Researcher: The target is a PqqD family protein from a Myxococcales bacterium, possibly a single domain of it: MSQINLPQRSQMASFERFDGEMIVVKSDEAVMRVLNPVGAFIFERLDGRMNLNDLVQAITETFAVSPEVATADLERFIEDLSRRGLLAADRV

The starting nanobody is: QVQLVESGGGLVQAGGSLRLSCAASGSISSILRMGWYRQAPGKQREVVATSNSGGITYYADSVKGRFTISRDNDKNTVDLQMNNLKPEDTADYYCRALVILPGNRSGFYWGQGTQVTVSS

Folding the sequences together gives this model.
Amino acid sequence: MSQINLPQRSQMASFERFDGEMIVVKSDEAVMRVLNPVGAFIFERLDGRMNLNDLVQAITETFAVSPEVATADLERFIEDLSRRGLLAADRV
Amino acid sequence: QVQLVESGGGLVQAGGSLRLSCAASGSISSILRMGWYRQAPGKQREVVATSNSGGITYYADSVKGRFTISRDNDKNTVDLQMNNLKPEDTADYYCRALVILPGNRSGFYWGQGTQVTVSS
């Protein structure tokens, strides 16, 4: 059985939850990002210790979505975070 | 270092078939979405087909029913079976993957591309 390890947040990103949403600020950017409740839930858990199956299960239990939908949305969100520089990158 | 290497491109007559293959190698913890993009002369690069880690596929409308993506997570390969090829399928085809590295870092990686030419 292979586990799919998930990436961790960039150490340059700061975040704070409020009213079910989250504000994320990267230290070298002027622009804030606002995550909806599902995004905030995911982002908080990208701590370097999470695998795909466990996070998908947590999403399905919290937001009442199917595992298939949760997997697709999680991967799409991870792609968006990577594109925005909010995940720890291969290149410093 | 992670490398993606494509193979299988070439010249084919309209109505013919080709199979492209892409192999990811290097220090890889896991790969999330993986797939094929293409760029025709004078056009923007566009997605052709993708497969996520759970086997959920996406196809561009222009290739649905003619192209089939398949993936082997044990070998870190993704293949594109292209049937009923048309001259408008002529392009450079690129493999792309979202790769998770040891230490839980991530990055997008592209192959160098393989040329497909479909003659009328």

Where does it sit?

Modeller: On target helices spanning Glu68 to Arg83, and on loops around Ile4 to Gln8, Gly48 to Met50 and Leu87 to Val92. Numbering is sequential along each chain, not an antibody scheme. All structures and binding effects here are a prediction model's estimates, not measurements.

Researcher: Each step is compared with the reference, the best design so far. What about leucine 101 to threonine, in CDR3?

Modeller: It is predicted to weaken binding sharply. Leu101 rests against target Asp90, whereas the variant cannot be placed reliably. The shorter, more polar threonine may lose that cover.

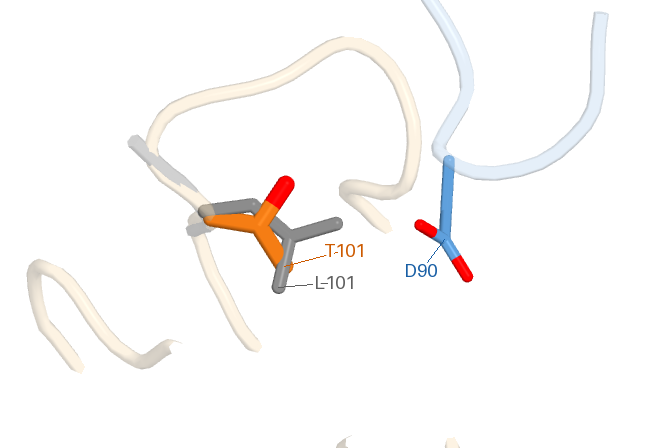
Leucine 101 to threonine on the reference pose near Asp90, with the old side chain gray, the new one orange and target residues blue. Dashes in these pictures mark polar contacts in a single prediction; some don't hold up in repeat predictions, and the text doesn't count them.

Researcher: And serine 106 to leucine, also in CDR3?

Modeller: This is expected to reduce affinity greatly. Ser106 forms backbone-to-backbone hydrogen bonds with target Ala88 and Asp90. The variant's pose is uncertain, but such close pairing may leave little room for leucine.

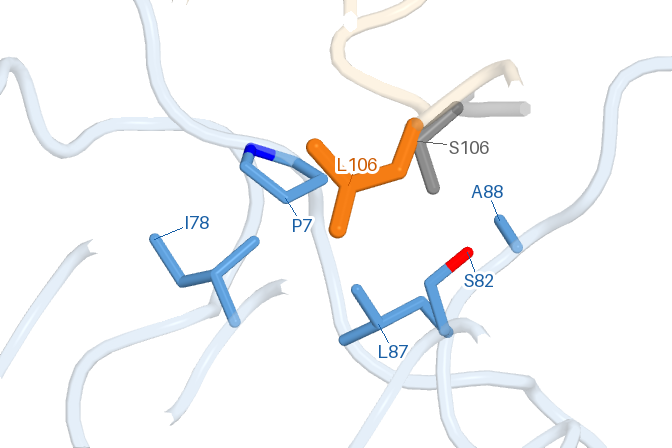
Serine 106 to leucine on the reference pose, with target Pro7, Ile78, Ser82, Leu87 and Ala88.

Researcher: In CDR1, serine 30 to aspartate?

Modeller: That is computed to be highly unfavorable, with no dependable pose. Ser30 touches target Ile4 and hydrogen-bonds to the Asn5 backbone. A larger, charged group probably fits poorly beside the hydrophobic isoleucine.

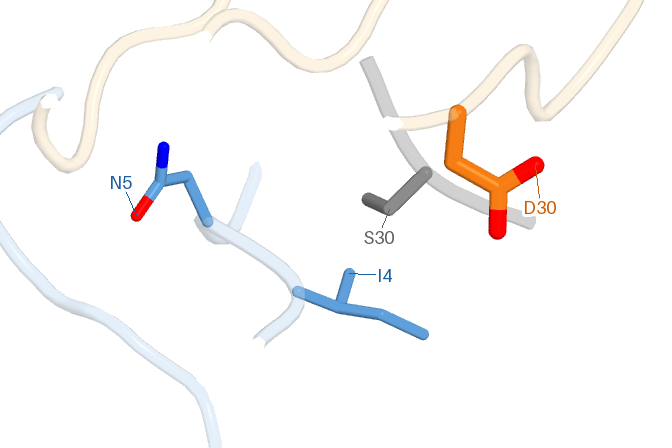
Serine 30 to aspartate beside target Ile4 and Asn5.

Researcher: What does asparagine 104 to arginine do in CDR3?

Modeller: It is predicted to strengthen binding, and becomes the reference. Asn104 hydrogen-bonds to the backbones of target Leu6 and Gln8 and touches Pro7, Gln8 and Gly48. Arginine keeps all that, adding contact with target Asn5 and Arg49 and a hydrogen bond to the Met50 backbone. Its length and hydrogen-bond donors seem suited to bridging these two loops.

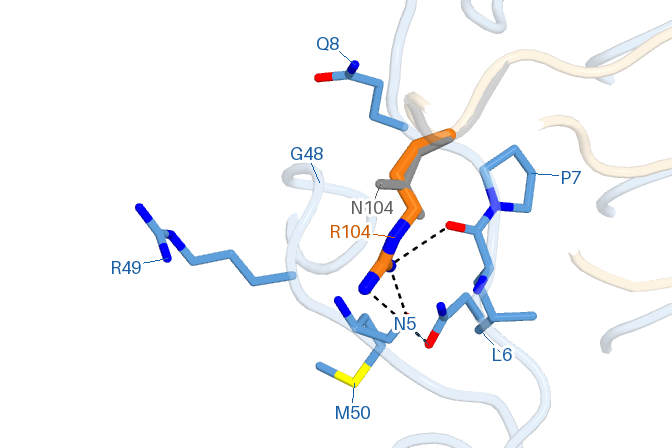
Asparagine 104 to arginine among target Asn5 to Gln8 and Gly48 to Met50.

Researcher: With Arg104 in place, serine 106 to valine?

Modeller: Affinity is expected to fall. Valine keeps the backbone pairing and serine's contact with target Pro7, and also reaches Ser82 and Leu87. However, binder Arg33 and Ser53 lose their backbone hydrogen bonds to target Glu75. The extra bulk may shift the nanobody, so local gains cost contacts elsewhere.

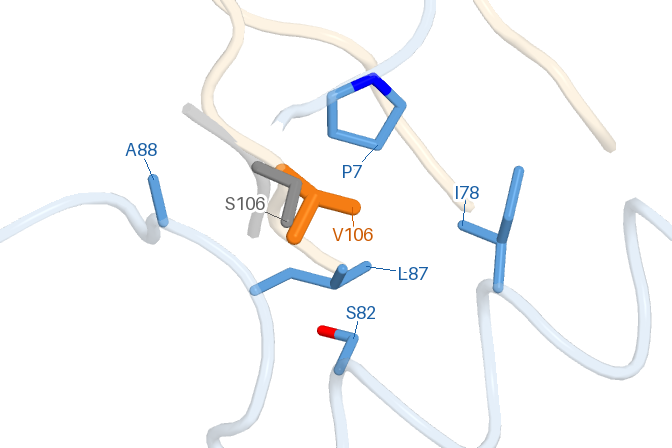
Serine 106 to valine with target Pro7, Ile78, Ser82, Leu87 and Ala88.

Researcher: How about arginine 105 to leucine?

Modeller: The mutation is predicted to destabilize the complex severely, leaving its arrangement unresolved. Arg105 in CDR3 lies along target Ala88, Ala89 and Asp90. Leucine lacks its reach and the positive charge that may suit the aspartate.

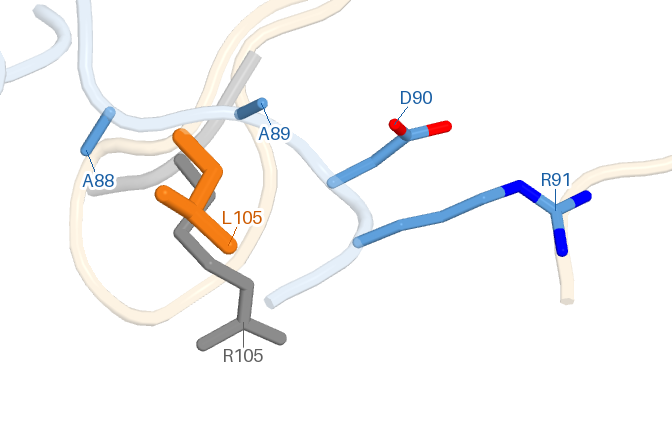
Arginine 105 to leucine on the reference pose, beside target Ala88 to Arg91.

Researcher: Glycine 107 to arginine, in the same loop?

Modeller: It is computed to be unfavorable. Glycine grazes target Ser82, and arginine only brushes Asp90 and Arg91. Meanwhile binder Ser106 and Tyr109 lose their hydrogen bonds to target Asp90, suggesting that a side chain here disturbs the loop's fit.

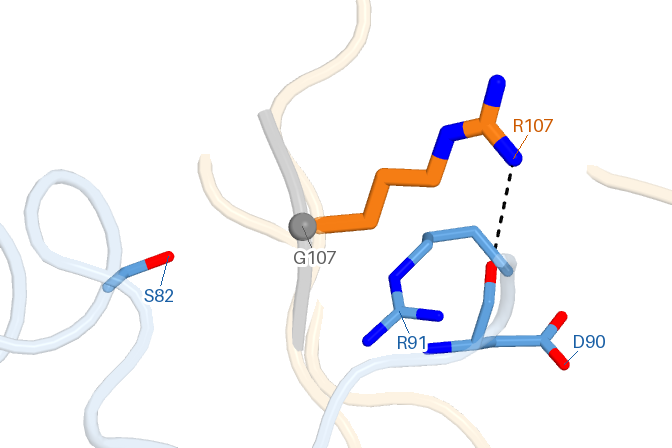
Glycine 107 to arginine near target Ser82, Asp90 and Arg91.

Researcher: What happens with arginine 104 to threonine?

Modeller: A large loss of affinity is expected, and no trustworthy pose emerges. Threonine is probably too short to link target Leu6 and Met50 as arginine does. Asparagine is short too yet gives a pose, so threonine's branching near the backbone may also matter.

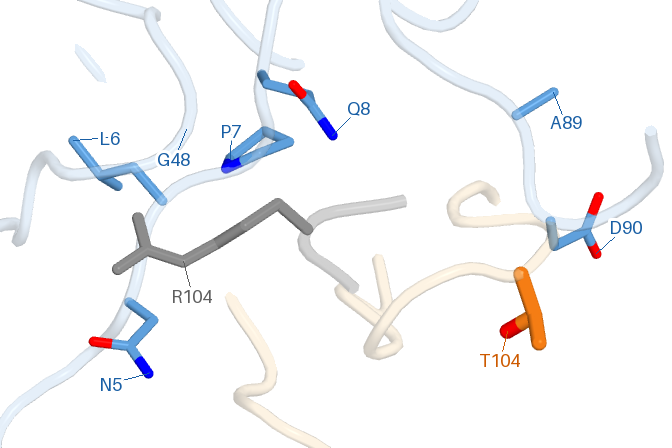
Arginine 104 to threonine on the reference pose, with target Asn5 to Gln8, Gly48, Ala89 and Asp90.

Researcher: And tyrosine 109 to aspartate, at the end of CDR3?

Modeller: Binding is predicted to weaken. Tyr109 leans on target Asp90 and hydrogen-bonds to it, while aspartate makes no lasting contact, perhaps being too short and repelled. Elsewhere, binder Asn52 and Ser106 gain hydrogen bonds to target Glu75 and Ser82, respectively, and binder Arg96 no longer sits near the like charge of target Arg83. That apparently fails to compensate, especially as binder Arg33 loses its backbone bond to Glu75 and Phe108 leaves Ser82.

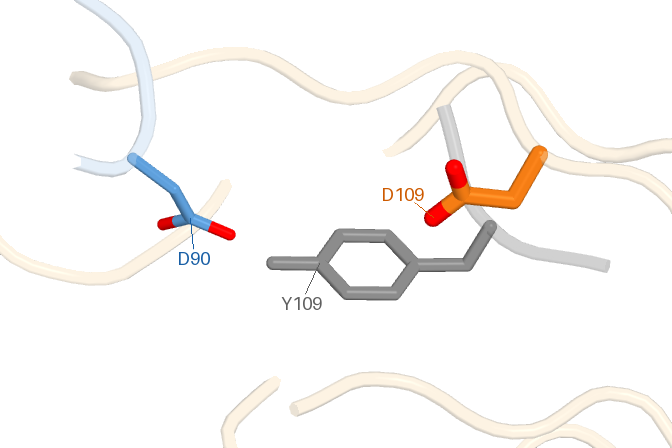
Tyrosine 109 to aspartate near target Asp90.

Researcher: Tyrosine 109 to glutamate, then?

Modeller: That is computed to be strongly unfavorable, and the placement becomes doubtful. Glutamate likewise removes the ring and puts negative charge near target Asp90, so extra length seems no remedy.

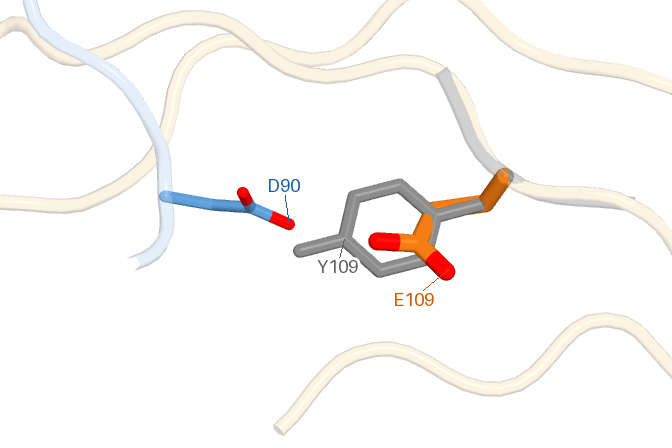
Tyrosine 109 to glutamate on the reference pose, near target Asp90.

Researcher: What about serine 106 to tyrosine?

Modeller: It is expected to reduce affinity drastically. Serine sits against target Pro7 while pairing with the Ala88 and Asp90 backbone; tyrosine yields no credible pose. Crowding would fit this result, as it does for leucine and valine.

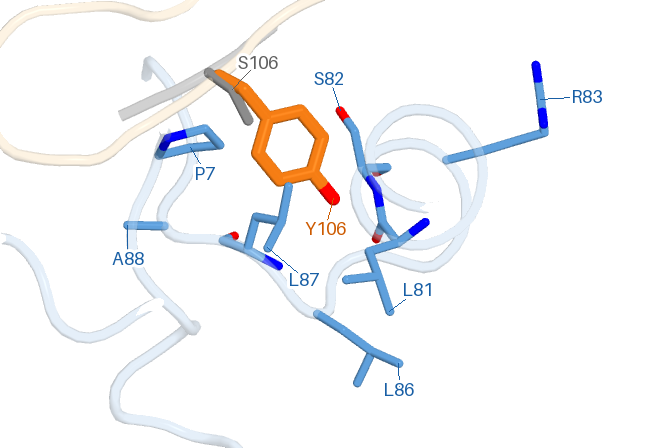
Serine 106 to tyrosine on the reference pose, with target Pro7, Leu81 to Arg83 and Leu86 to Ala88.

Researcher: Serine 30 to threonine?

Modeller: The complex is predicted to be greatly destabilized, with no settled orientation. In this reference Ser30 nestles against target Ile4. Threonine keeps the hydroxyl and adds only a methyl, so together with aspartate it points to tight space rather than charge alone.

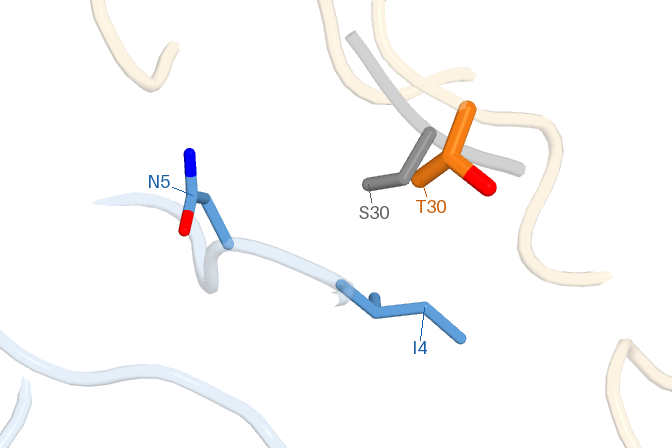
Serine 30 to threonine beside target Ile4 and Asn5.

Researcher: And arginine 104 to isoleucine?

Modeller: This is predicted to weaken binding greatly, and the pose is unreliable. Isoleucine's side chain cannot donate hydrogen bonds to the backbone of target Leu6 or Met50, and it branches early like threonine. Hydrophobic bulk seems a poor substitute here.

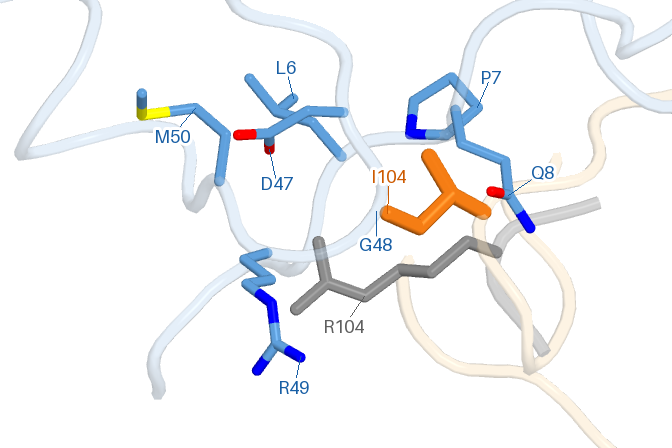
Arginine 104 to isoleucine on the reference pose, with target Leu6 to Gln8 and Asp47 to Met50.

Researcher: Next door, glycine 103 to serine?

Modeller: It is expected to enhance affinity greatly, and is carried into the reference alongside Arg104. Glycine's backbone hydrogen bond to target Gln8 gives way to only a glancing contact. Binder Ser29 gains a hydrogen bond to target Asn5 and Ile100 meets Leu6, while binder Arg104 and Ser106 move off target Pro7. These contacts do not readily explain so large a gain; serine may restrict the loop to a useful shape.

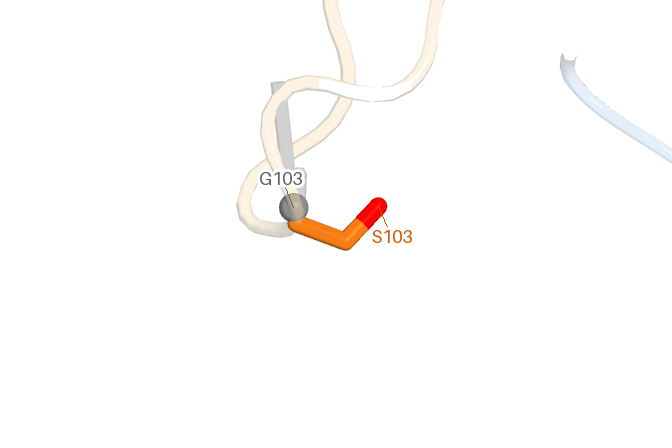
Glycine 103 to serine, with no target residue close enough to draw.

Researcher: In this background, what does serine 106 to valine do?

Modeller: It is computed to be very unfavorable. Serine still pairs with the backbone of target Ala88 and Asp90, but valine now gives no convincing pose. The penalty is larger than with Gly103, perhaps because the loop has less freedom to adjust.

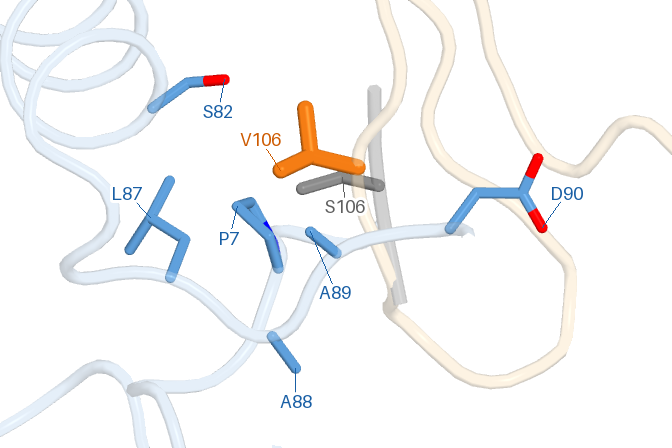
Serine 106 to valine with target Pro7, Ser82 and Leu87 to Asp90.

Researcher: In CDR2, glycine 54 to leucine?

Modeller: Predicted affinity is essentially unchanged, so the reference keeps glycine. Glycine skims target Glu75, whereas leucine rests on Thr71. Binder Arg104 regains target Pro7 but loses a hydrogen bond to the Gly48 backbone. There appears to be room here, with no net reward for filling it this way.

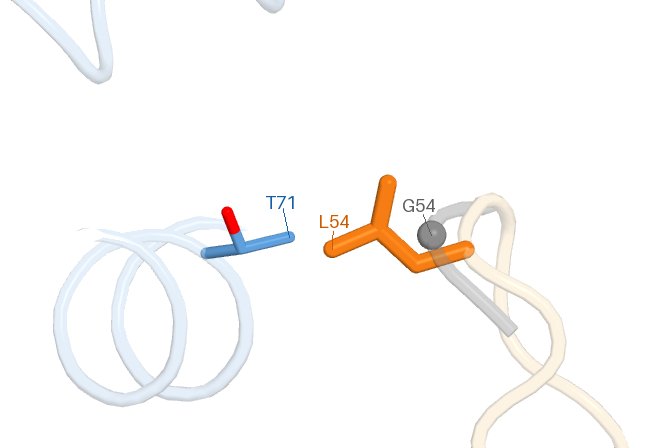
Glycine 54 to leucine beside target Thr71.

Researcher: And arginine 104 back to asparagine?

Modeller: The reversal is predicted to destabilize the complex substantially. In this reference, arginine hydrogen-bonds to target Asn5 and the backbones of Leu6, Gln8, Gly48 and Met50, and lies against Arg49. Asparagine holds only Gln8 and Gly48. This supports arginine's reach mattering with Ser103 as well.

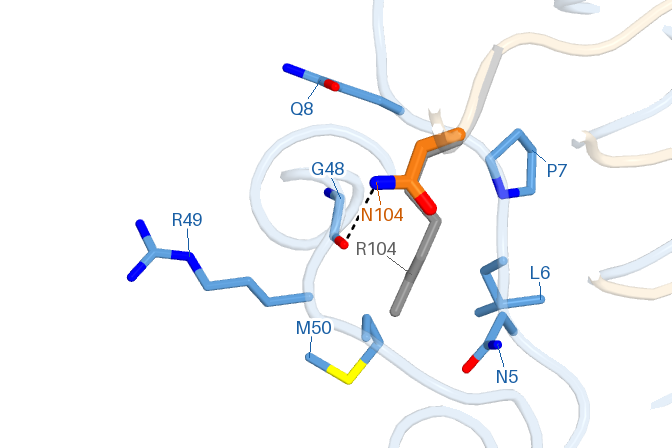
Arginine 104 to asparagine among target Asn5 to Gln8 and Gly48 to Met50.

Researcher: What about serine 103 to arginine?

Modeller: Affinity is expected to drop steeply, with the pose left in doubt. Serine scarcely meets target Gln8, so lost contacts offer little explanation. A large, charged residue may disrupt the loop's shape.

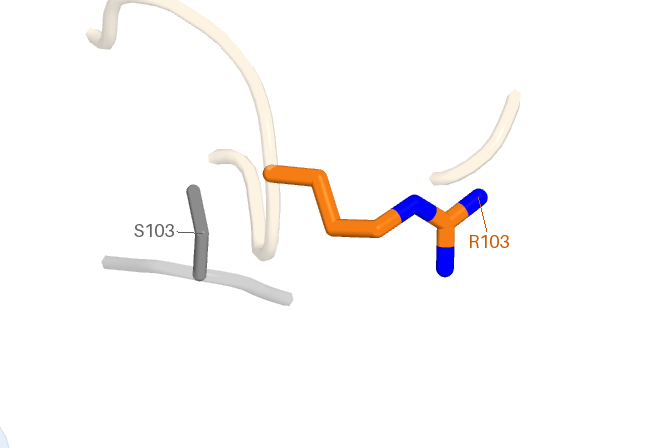
Serine 103 to arginine on the reference pose, with no target residue close enough to draw.

Researcher: Which design comes out best overall?

Modeller: The one combining asparagine 104 to arginine with glycine 103 to serine: QVQLVESGGGLVQAGGSLRLSCAASGSISSILRMGWYRQAPGKQREVVATSNSGGITYYADSVKGRFTISRDNDKNTVDLQMNNLKPEDTADYYCRALVILPSRRSGFYWGQGTQVTVSS

It is predicted to bind much more strongly than the start, though its modelled interface is only moderately certain.

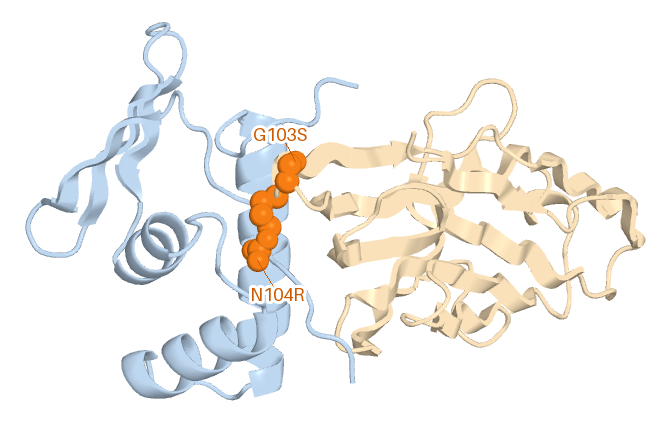
The whole final complex, with the target pale blue, the binder pale orange and side chains that differ from the start as orange spheres.

Researcher: So what does this target want from a binder?

Modeller: The predictions favor a long hydrogen-bond donor, arginine, at binder position 104, bridging the target's Asn5 to Gln8 and Gly48 to Met50 loops, with serine beside it at 103. They favor small residues at close approaches: Ser30 by target Ile4, Ser106 for backbone pairing with Ala88 and Asp90, and Gly107. Around target Asp90, they favor keeping binder Leu101, Arg105 and Tyr109.

On the helices, binder Arg33 forms a salt bridge with target Glu79, Ser53 hydrogen-bonds to Glu75, and Leu32, Leu98 and Phe108 supply hydrophobic contact, although no step changes these residues. The predictions argue against added bulk at 30 and 106, arginine at 103 or 107, shorter side chains at 104, and negative charge at 109.